# Designing a minibinder for the flagellar chaperone FliS

The target is the flagellar secretion chaperone FliS from Gammaproteobacteria.

Target sequence: MNSGVRQYAVNSYKSGMVAEIEEASPHRLIQMLYEGGLQRIAIAKGALMRNQIAEKGENISRAIAIIGGLRSSLDLKQGEIAQNLDNLYEYMERRLLEANLKNDVAILDEVSGLLKEIKVAWDAVGA

Starting binder sequence: EEEEEEESEIEKDKNAAKAFIELLKSPPVAIEAFKSISSKKKLLSHFKYIIKEELKAVLSSSSSSSEDEEEIEEAKELYAELIKAFNKLLSSD

Predicted starting complex, target first:
Amino acid sequence: MNSGVRQYAVNSYKSGMVAEIEEASPHRLIQMLYEGGLQRIAIAKGALMRNQIAEKGENISRAIAIIGGLRSSLDLKQGEIAQNLDNLYEYMERRLLEANLKNDVAILDEVSGLLKEIKVAWDAVGA
Amino acid sequence: EEEEEEESEIEKDKNAAKAFIELLKSPPVAIEAFKSISSKKKLLSHFKYIIKEELKAVLSSSSSSSEDEEEIEEAKELYAELIKAFNKLLSSD
């Protein structure tokens, strides 16, 4: 019987999430998008390994949407470095599409690794 | 020939991605890259979109059991509260 554990987790998530959104800086909002993207890729990988193709596709699509949001938040007029970040995100989107088409776990791991490295750099800027 | 050309372009893009990741490990480069983030309003608007997509997913997975319906209503209330908080952040800009 795991209902009590599930309800406790939901209540903890709800309380923390609302408070974070209400006081979130732009830096924290981006952290939440990276965390969400990593979570979606991890769920997709688990679903793929369990041969749950619909769940896998749904979660890859959500990861792509998160990366698209990161791209739309960029001001490309800032210069070459902003353009390179956009190119990195665009590459990740193309790789996620390929992973979804080919059911390729190795590509999911590649994108997850790239996203983790971006997040480490982002976290360090905010500290 | 065409197959080799496509693989070469993918490998070029992969190498460019890795090279930029290495540059991001340098704090001045990372600061410059992340200064390119646009206004808080664009970020909040996209975050709201993601929350709405999550709510759609919860609704589409609904079941007919009464216990499941209570959990679904609780999830709807959670996502509605998140959307309200998000809209408040947008208006307080």

All structures here are computed, so every effect on binding is a prediction rather than a measurement.

## Around target Met17, Ser73 and Ile81

Would I51Y hurt how this binder sticks to the target? No, it is predicted to help a great deal. In binder helix 3, Ile51 only grazes target Ile21, whereas Tyr51 packs against target Met17. Binder Glu71 and Leu78 also gain packing against target Arg6 and Ala9, respectively. The larger ring probably reaches a nonpolar surface that isoleucine cannot. This mutant becomes the running best.

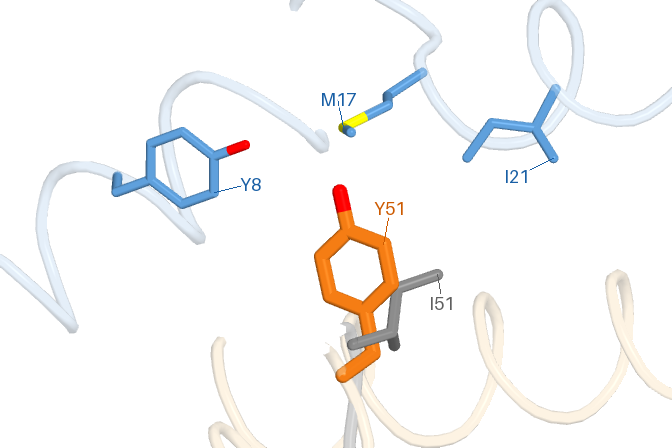
I51Y beside target Tyr8, Met17 and Ile21, with the old side chain gray, the new one orange and target residues blue. Here and below, any dashes link polar atoms that lie close in one sampled model; only those that persist from model to model count as bonds in the text.

Could S38T/Y79I weaken the interaction? Yes, it is expected to, and the pair is dropped. Binder loop residue Ser38 hydrogen-bonds to the backbone of target Ser73 and rests against Asp75. Tyr79, in binder helix 4, bonds to the backbone of target Val5 and touches Ala9. Neither new residue holds a steady contact, and binder Glu54 loses its salt bridge to target Arg62. Either replacement could be responsible.

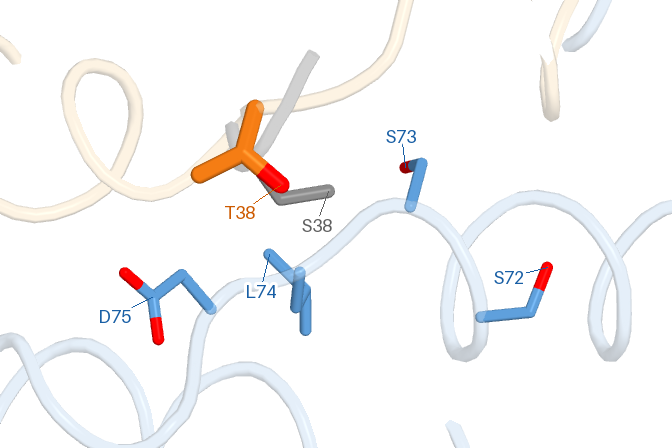
S38T with target Ser72, Ser73, Leu74 and Asp75.

Which is predicted to bind more strongly, F20Y/V29L/V58A or the running best? The running best, by a wide margin. In binder helix 1, Tyr20 keeps phenylalanine's packing against target Ile81, Asn84, Leu85 and Leu88 and adds a hydrogen bond to the Ile81 backbone. Binder Leu29 only brushes that isoleucine, where valine packed, and Ala58 loses a faint touch on target Val5. Burying a hydroxyl may be costly, but its effect is not isolated.

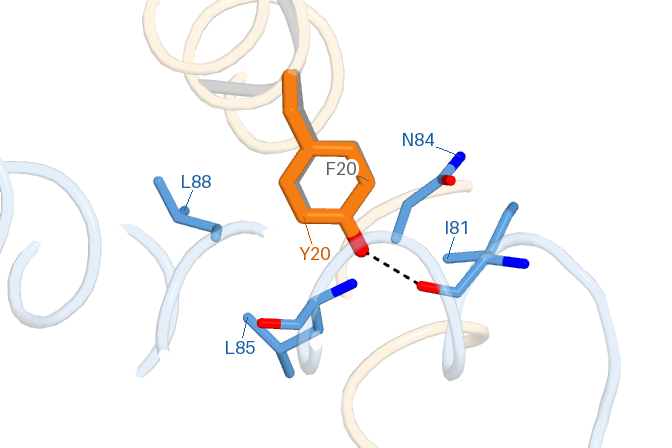
F20Y with target Ile81, Asn84, Leu85 and Leu88.

Would Y51L/L89E hurt binding? Yes, it is predicted to hurt, so neither replacement stays. Binder Leu51 merely skims target Met17, which tyrosine packed against. In helix 4, Glu89 gives up leucine's packing against target Ile21 and Glu22 and sets a negative charge beside that glutamate. The salt bridge to target Arg62 also shifts from binder Glu54 to Glu53. Lost packing and charge repulsion are both plausible causes.

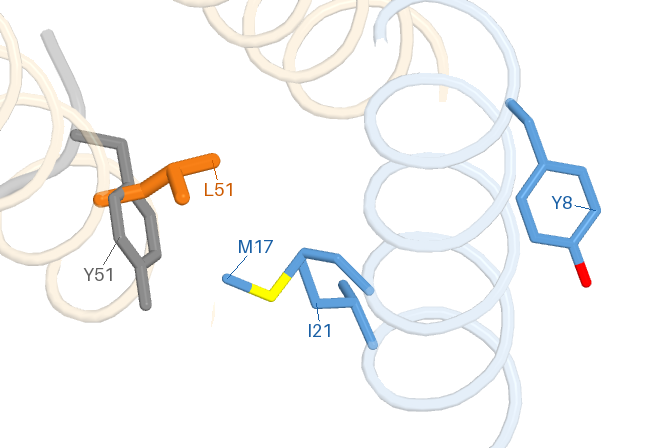
Y51L with target Tyr8, Met17 and Ile21.

## Along binder helices 1, 3 and 4

Could K14N weaken the interaction? Unlikely; predicted binding stays similar. Lys14 in binder helix 1 lies against target Tyr91, while Asn14 hydrogen-bonds to target Tyr91 and Glu110. Meanwhile, helix 4 loses packing against target Ala9 and Tyr13. The gains and losses may cancel, and Lys14 stays.

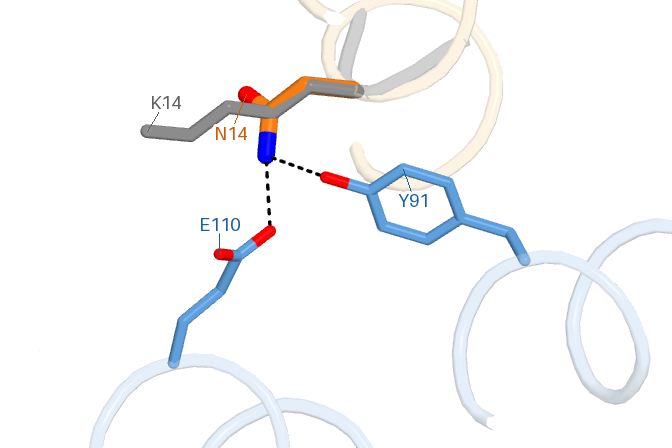
K14N with target Tyr91 and Glu110.

Which binds more strongly, I72L or the running best? Neither; the predictions look equivalent. Ile72 in binder helix 4 scarcely reaches target Arg6, and leucine finds no lasting partner, so this position seems to contribute little. Binder Leu78 and Tyr79 lose contact with target Ala9 at no evident cost. Ile72 is retained.

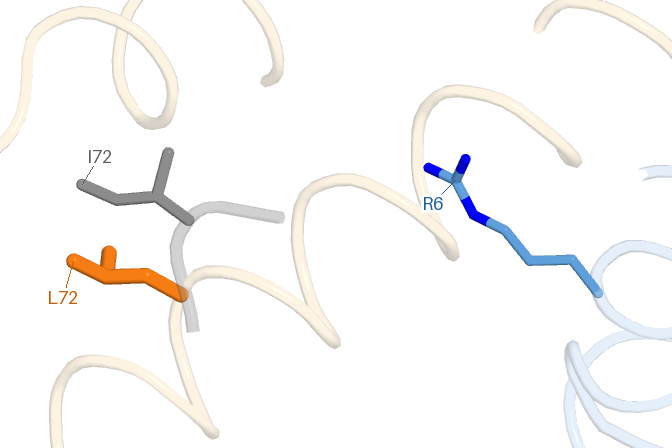
I72L with target Arg6.

Would F47H hurt the binder's hold? No, it is actually expected to help. Phe47 in binder helix 3 sits against target Leu29, Met32 and Leu33. Histidine keeps these partners and adds a hydrogen bond to the Leu29 backbone. A ring that can both pack and bond probably suits this spot, although binder Tyr79 slips away from target Ala9. His47 is carried forward.

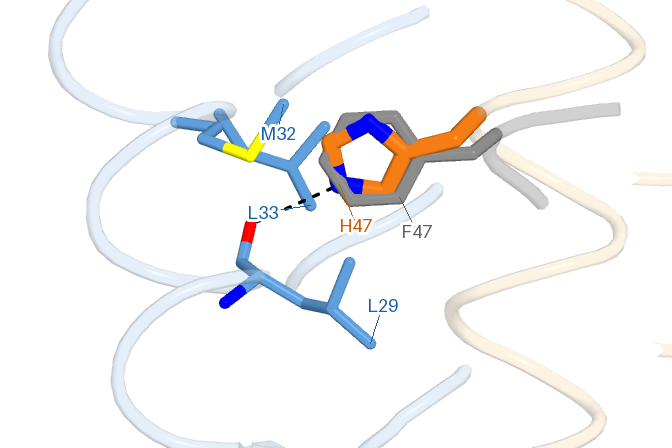
F47H with target Leu29, Met32 and Leu33.

Could F86L/L89Q weaken the interaction? Unlikely; it is predicted to strengthen it. In binder helix 4, Leu86 covers target Ile21 as phenylalanine did. Gln89 trades leucine's packing against that isoleucine for a hydrogen bond to its backbone and stays against target Glu22, which binder Ala85 now touches too. A neutral amide plausibly avoids the repulsion that Glu89 faced, though neither replacement can be credited alone. Both join the running best.

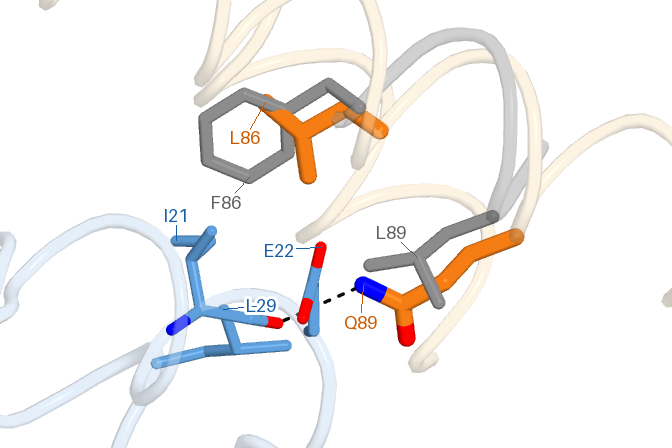
F86L/L89Q with target Ile21, Glu22 and Leu29.

## Binder helix 2 and the adjoining loop

Which is expected to bind more strongly, E32F/E53D/E74S or the running best? The running best, which stays in place. In binder helix 2, Phe32 meets target Ile81 as glutamate did. Asp53 in helix 3 turns a marginal contact with target Arg62 into a salt bridge, while position 74 in helix 4 still only grazes target Val10 and Lys14. Contacts are gained elsewhere too, so they do not explain the decline.

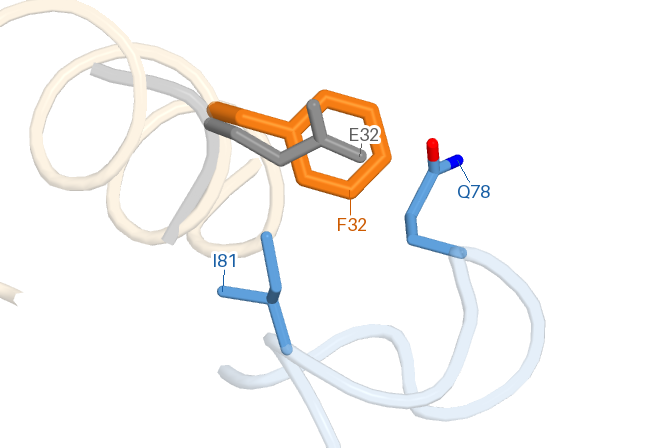
E32F with target Gln78 and Ile81.

Would S38K hurt binding? No, it is predicted to have no real effect. In the model of the current running best, binder Ser38 only brushes target Ser73. Lysine instead leans on target Asp75, but forms no salt bridge despite their opposite charges. The replacement is not kept.

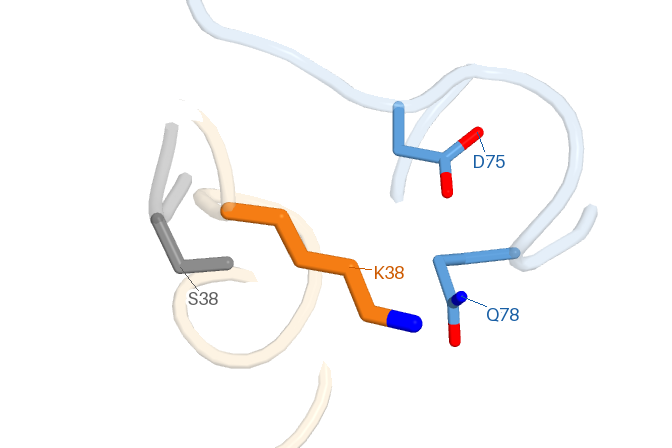
S38K with target Asp75 and Gln78.

Could I21V/F34K/H46I weaken the interaction? Unlikely; computed binding is stronger. Val21 in binder helix 1 preserves contact with target Leu88 and Glu117. Lys34 in helix 2 keeps phenylalanine's packing against target Trp122 and Val125 but loses Leu85 and Ala121. In helix 3, Ile46 gives up histidine's hydrogen bond to the target Ala65 backbone and extends its packing from target Gly69 to Ser72 and Ser73. That broader fit may help, but the replacements are not tested separately. All are carried forward.

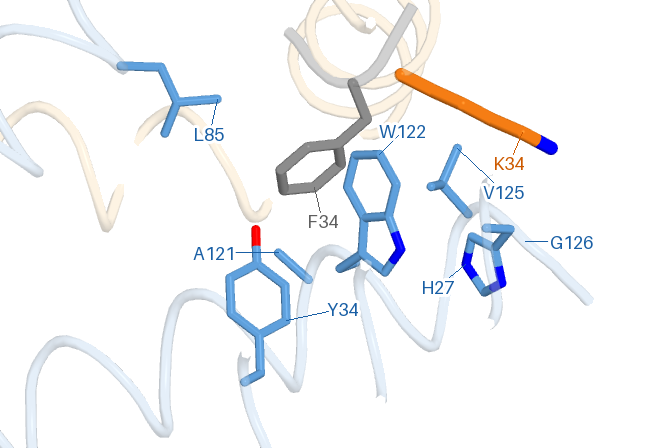
F34K with target residues including Leu85, Ala121, Trp122 and Val125.

Which binds more strongly, I31K/S38K or the running best? Neither; they are modelled as about equal. Lys31 in binder helix 2 settles against target Val125, which isoleucine hardly reached. In this running best, binder Ser38 bonds backbone to backbone with target Ser73. Lys38 preserves that link, bonds to the target Ser72 backbone and lies along Ser73, Leu74 and Asp75. Binder Lys42 loses its own bond to target Ser72, perhaps offsetting the gain. The pair is set aside.

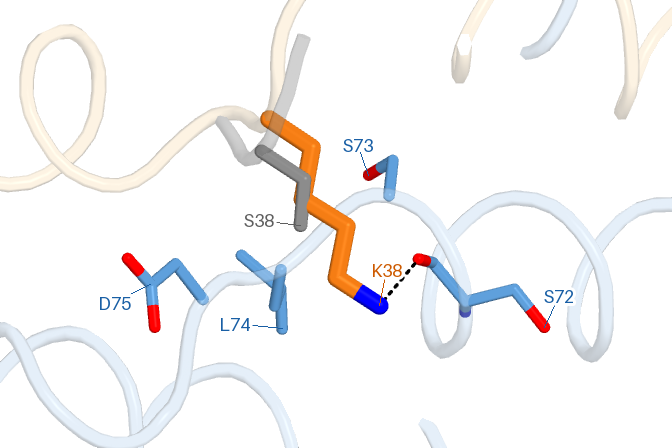
S38K with target Ser72, Ser73, Leu74 and Asp75.

Would E32A/S38K/L86A hurt binding? Yes, that is the prediction, and the mutant is dropped. Binder Ala32 still touches target Ile81, and Lys38 repeats the contacts just described. Binder Ala86, however, loses leucine's hold on target Ile21, and binder Tyr51 comes off target Met17. Since S38K was tolerated before, suspicion falls on the alanines, especially the shortened side chain at 86.

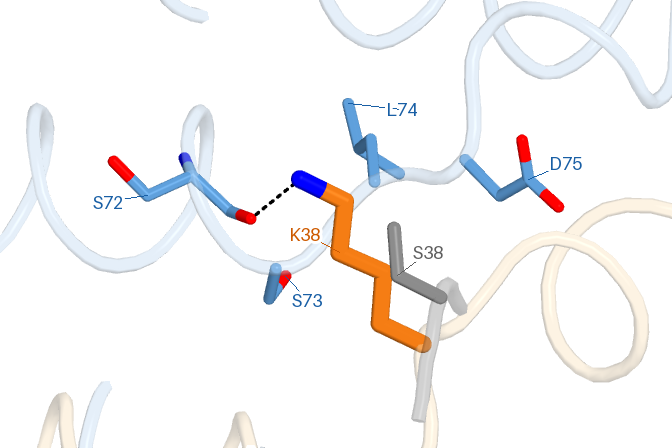
S38K beside the target stretch from Ser72 to Asp75.

## Binder helix 1 and its surroundings

Could A16R weaken the interaction? Unlikely; it is expected to stay similar. Neither alanine nor arginine at this position in binder helix 1 engages the target consistently. The added charge apparently has no partner, and Ala16 remains.

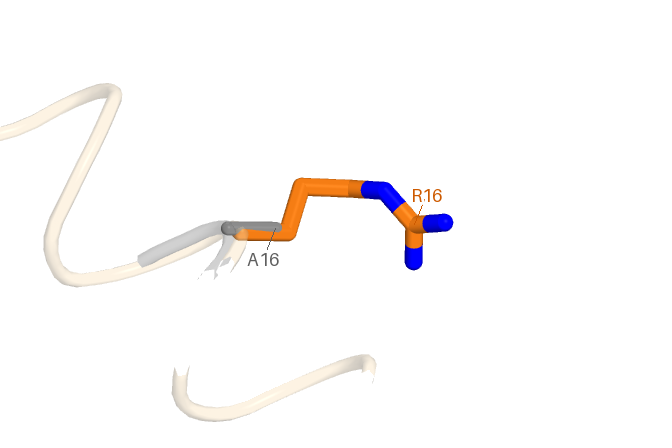
A16R, with no target residue near enough to be drawn.

Which binds more strongly, D13E or the running best? Neither, according to the predictions. Both acids at binder position 13 rest against target Tyr91 and form a salt bridge with Arg94, so the extra length seems tolerated. Elsewhere, binder Lys25 gains packing against target Glu117, while salt bridges to target Arg6 and Arg62 and the contact between binder Tyr51 and target Met17 disappear. Asp13 is kept.

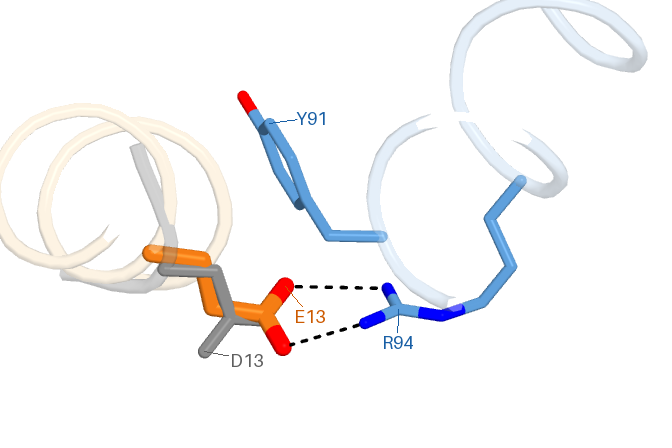
D13E with target Tyr91 and Arg94.

Would D13E/I37V/E74N hurt binding? No, little change is predicted. Binder Glu13 again behaves like aspartate, and Val37 in the loop keeps isoleucine's partners, target Ile30 and Trp122. Binder Asn74 loses glutamate's contact with target Val10. The conservative replacements seem to preserve enough of the fit, and the running best is unchanged.

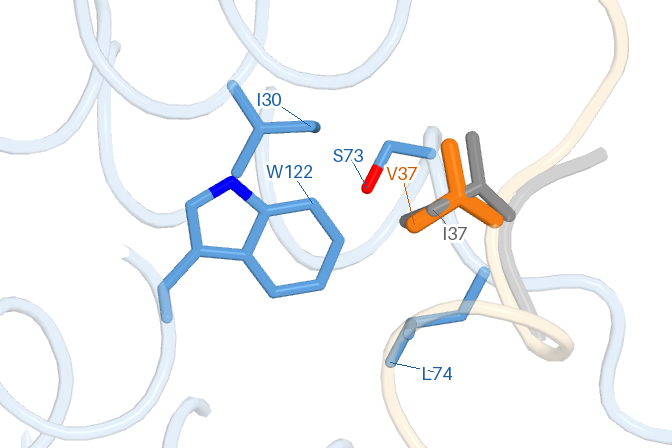
I37V with target Ile30, Ser73, Leu74 and Trp122.

## Around target Glu22, Pro26 and Ile66

Could K88R weaken the interaction? Unlikely; computed binding is much the same. Lys88 in binder helix 4 has no stable target partner, whereas arginine forms a salt bridge with target Glu22. Competition from water may leave such a pair with little net benefit. Lys88 stays.

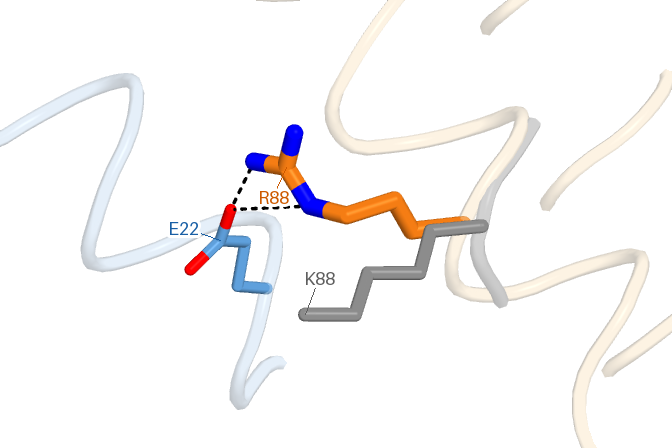
K88R with target Glu22.

Which is predicted to bind more strongly, K25Y/A33I/K40L or the running best? The running best, so these replacements are discarded. Tyr25 in binder helix 1 exchanges a salt bridge to target Glu117 for a hydrogen bond and packs against Val120 and Ala121. Ile33 in helix 2 firms up alanine's faint contacts with target Ile81, Leu85 and Trp122. Leu40 in helix 3 keeps target Pro26 but loses Leu29 and lysine's bond to the Ala24 backbone. The added packing may not repay the lost lysine interactions.

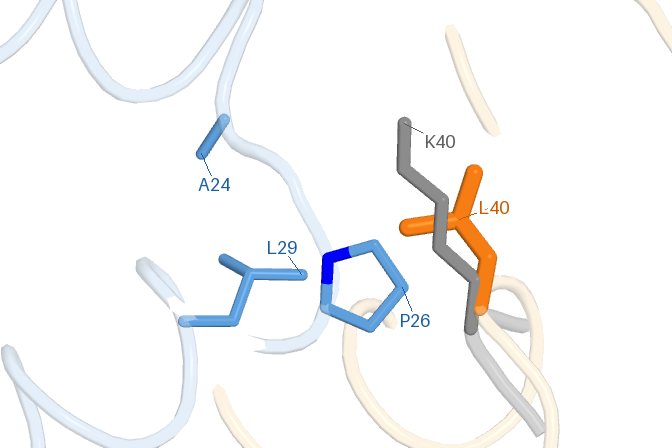
K40L with target Ala24, Pro26 and Leu29.

Would I50L hurt binding? No, it is expected to make little difference. Leu50 in binder helix 3 keeps isoleucine's contact with target Ile66 and adds Ala65. Binder Val29 and Lys42 lose contact with target Ile81 and Ser72, respectively. Either aliphatic shape appears to fit, and Ile50 remains.

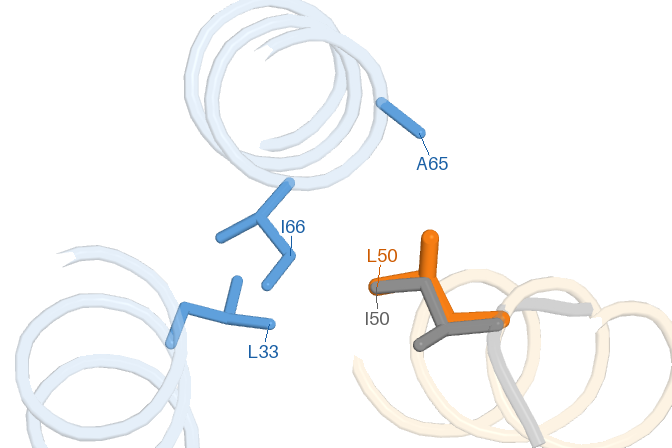
I50L with target Leu33, Ala65 and Ile66.

## The whole interface

The best design overall carries I21V/F34K/H46I/F47H/I51Y/F86L/L89Q and is predicted to bind far better than the starting binder.

Final sequence: EEEEEEESEIEKDKNAAKAFVELLKSPPVAIEAKKSISSKKKLLSIHKYIYKEELKAVLSSSSSSSEDEEEIEEAKELYAELIKALNKQLSSD

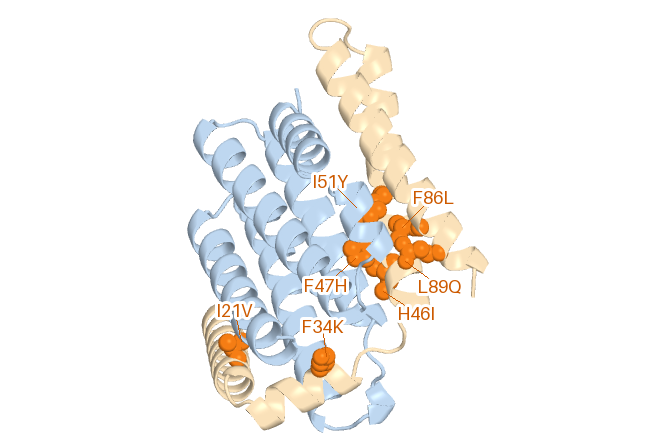
The final complex, with the target pale blue, the binder pale orange and side chains that differ from the start as orange spheres.

The predictions favor covering the target's nonpolar surfaces while hydrogen-bonding to its backbone. The clearest evidence is in binder helix 3, where tyrosine at 51 reaches target Met17 and histidine at 47 both packs and bonds at target Leu29. Binder Leu86 and a neutral Gln89 are favored as a pair beside target Ile21 and Glu22, and binder Val21, Lys34 and Ile46 are favored as a group.

The models also retain hydrophobic binder residues at 20, against target Ile81, Leu85 and Leu88; at 37 and 43, around target Ile30; and at 50, against target Ile66. Binder acids at 13 and 54 pair with target arginines, and serine or lysine at 38 can maintain the backbone link to target Ser73.

The predictions disfavor mutants that shrink binder positions 51 or 86, put an acid at 89, strip the contacts at 38 and 79, or replace Lys25 and Lys40, and they strongly disfavor F20Y/V29L/V58A. Each of these warnings comes from combined replacements, so individual blame is uncertain. An extra contact, even a salt bridge, does not by itself ensure stronger predicted binding.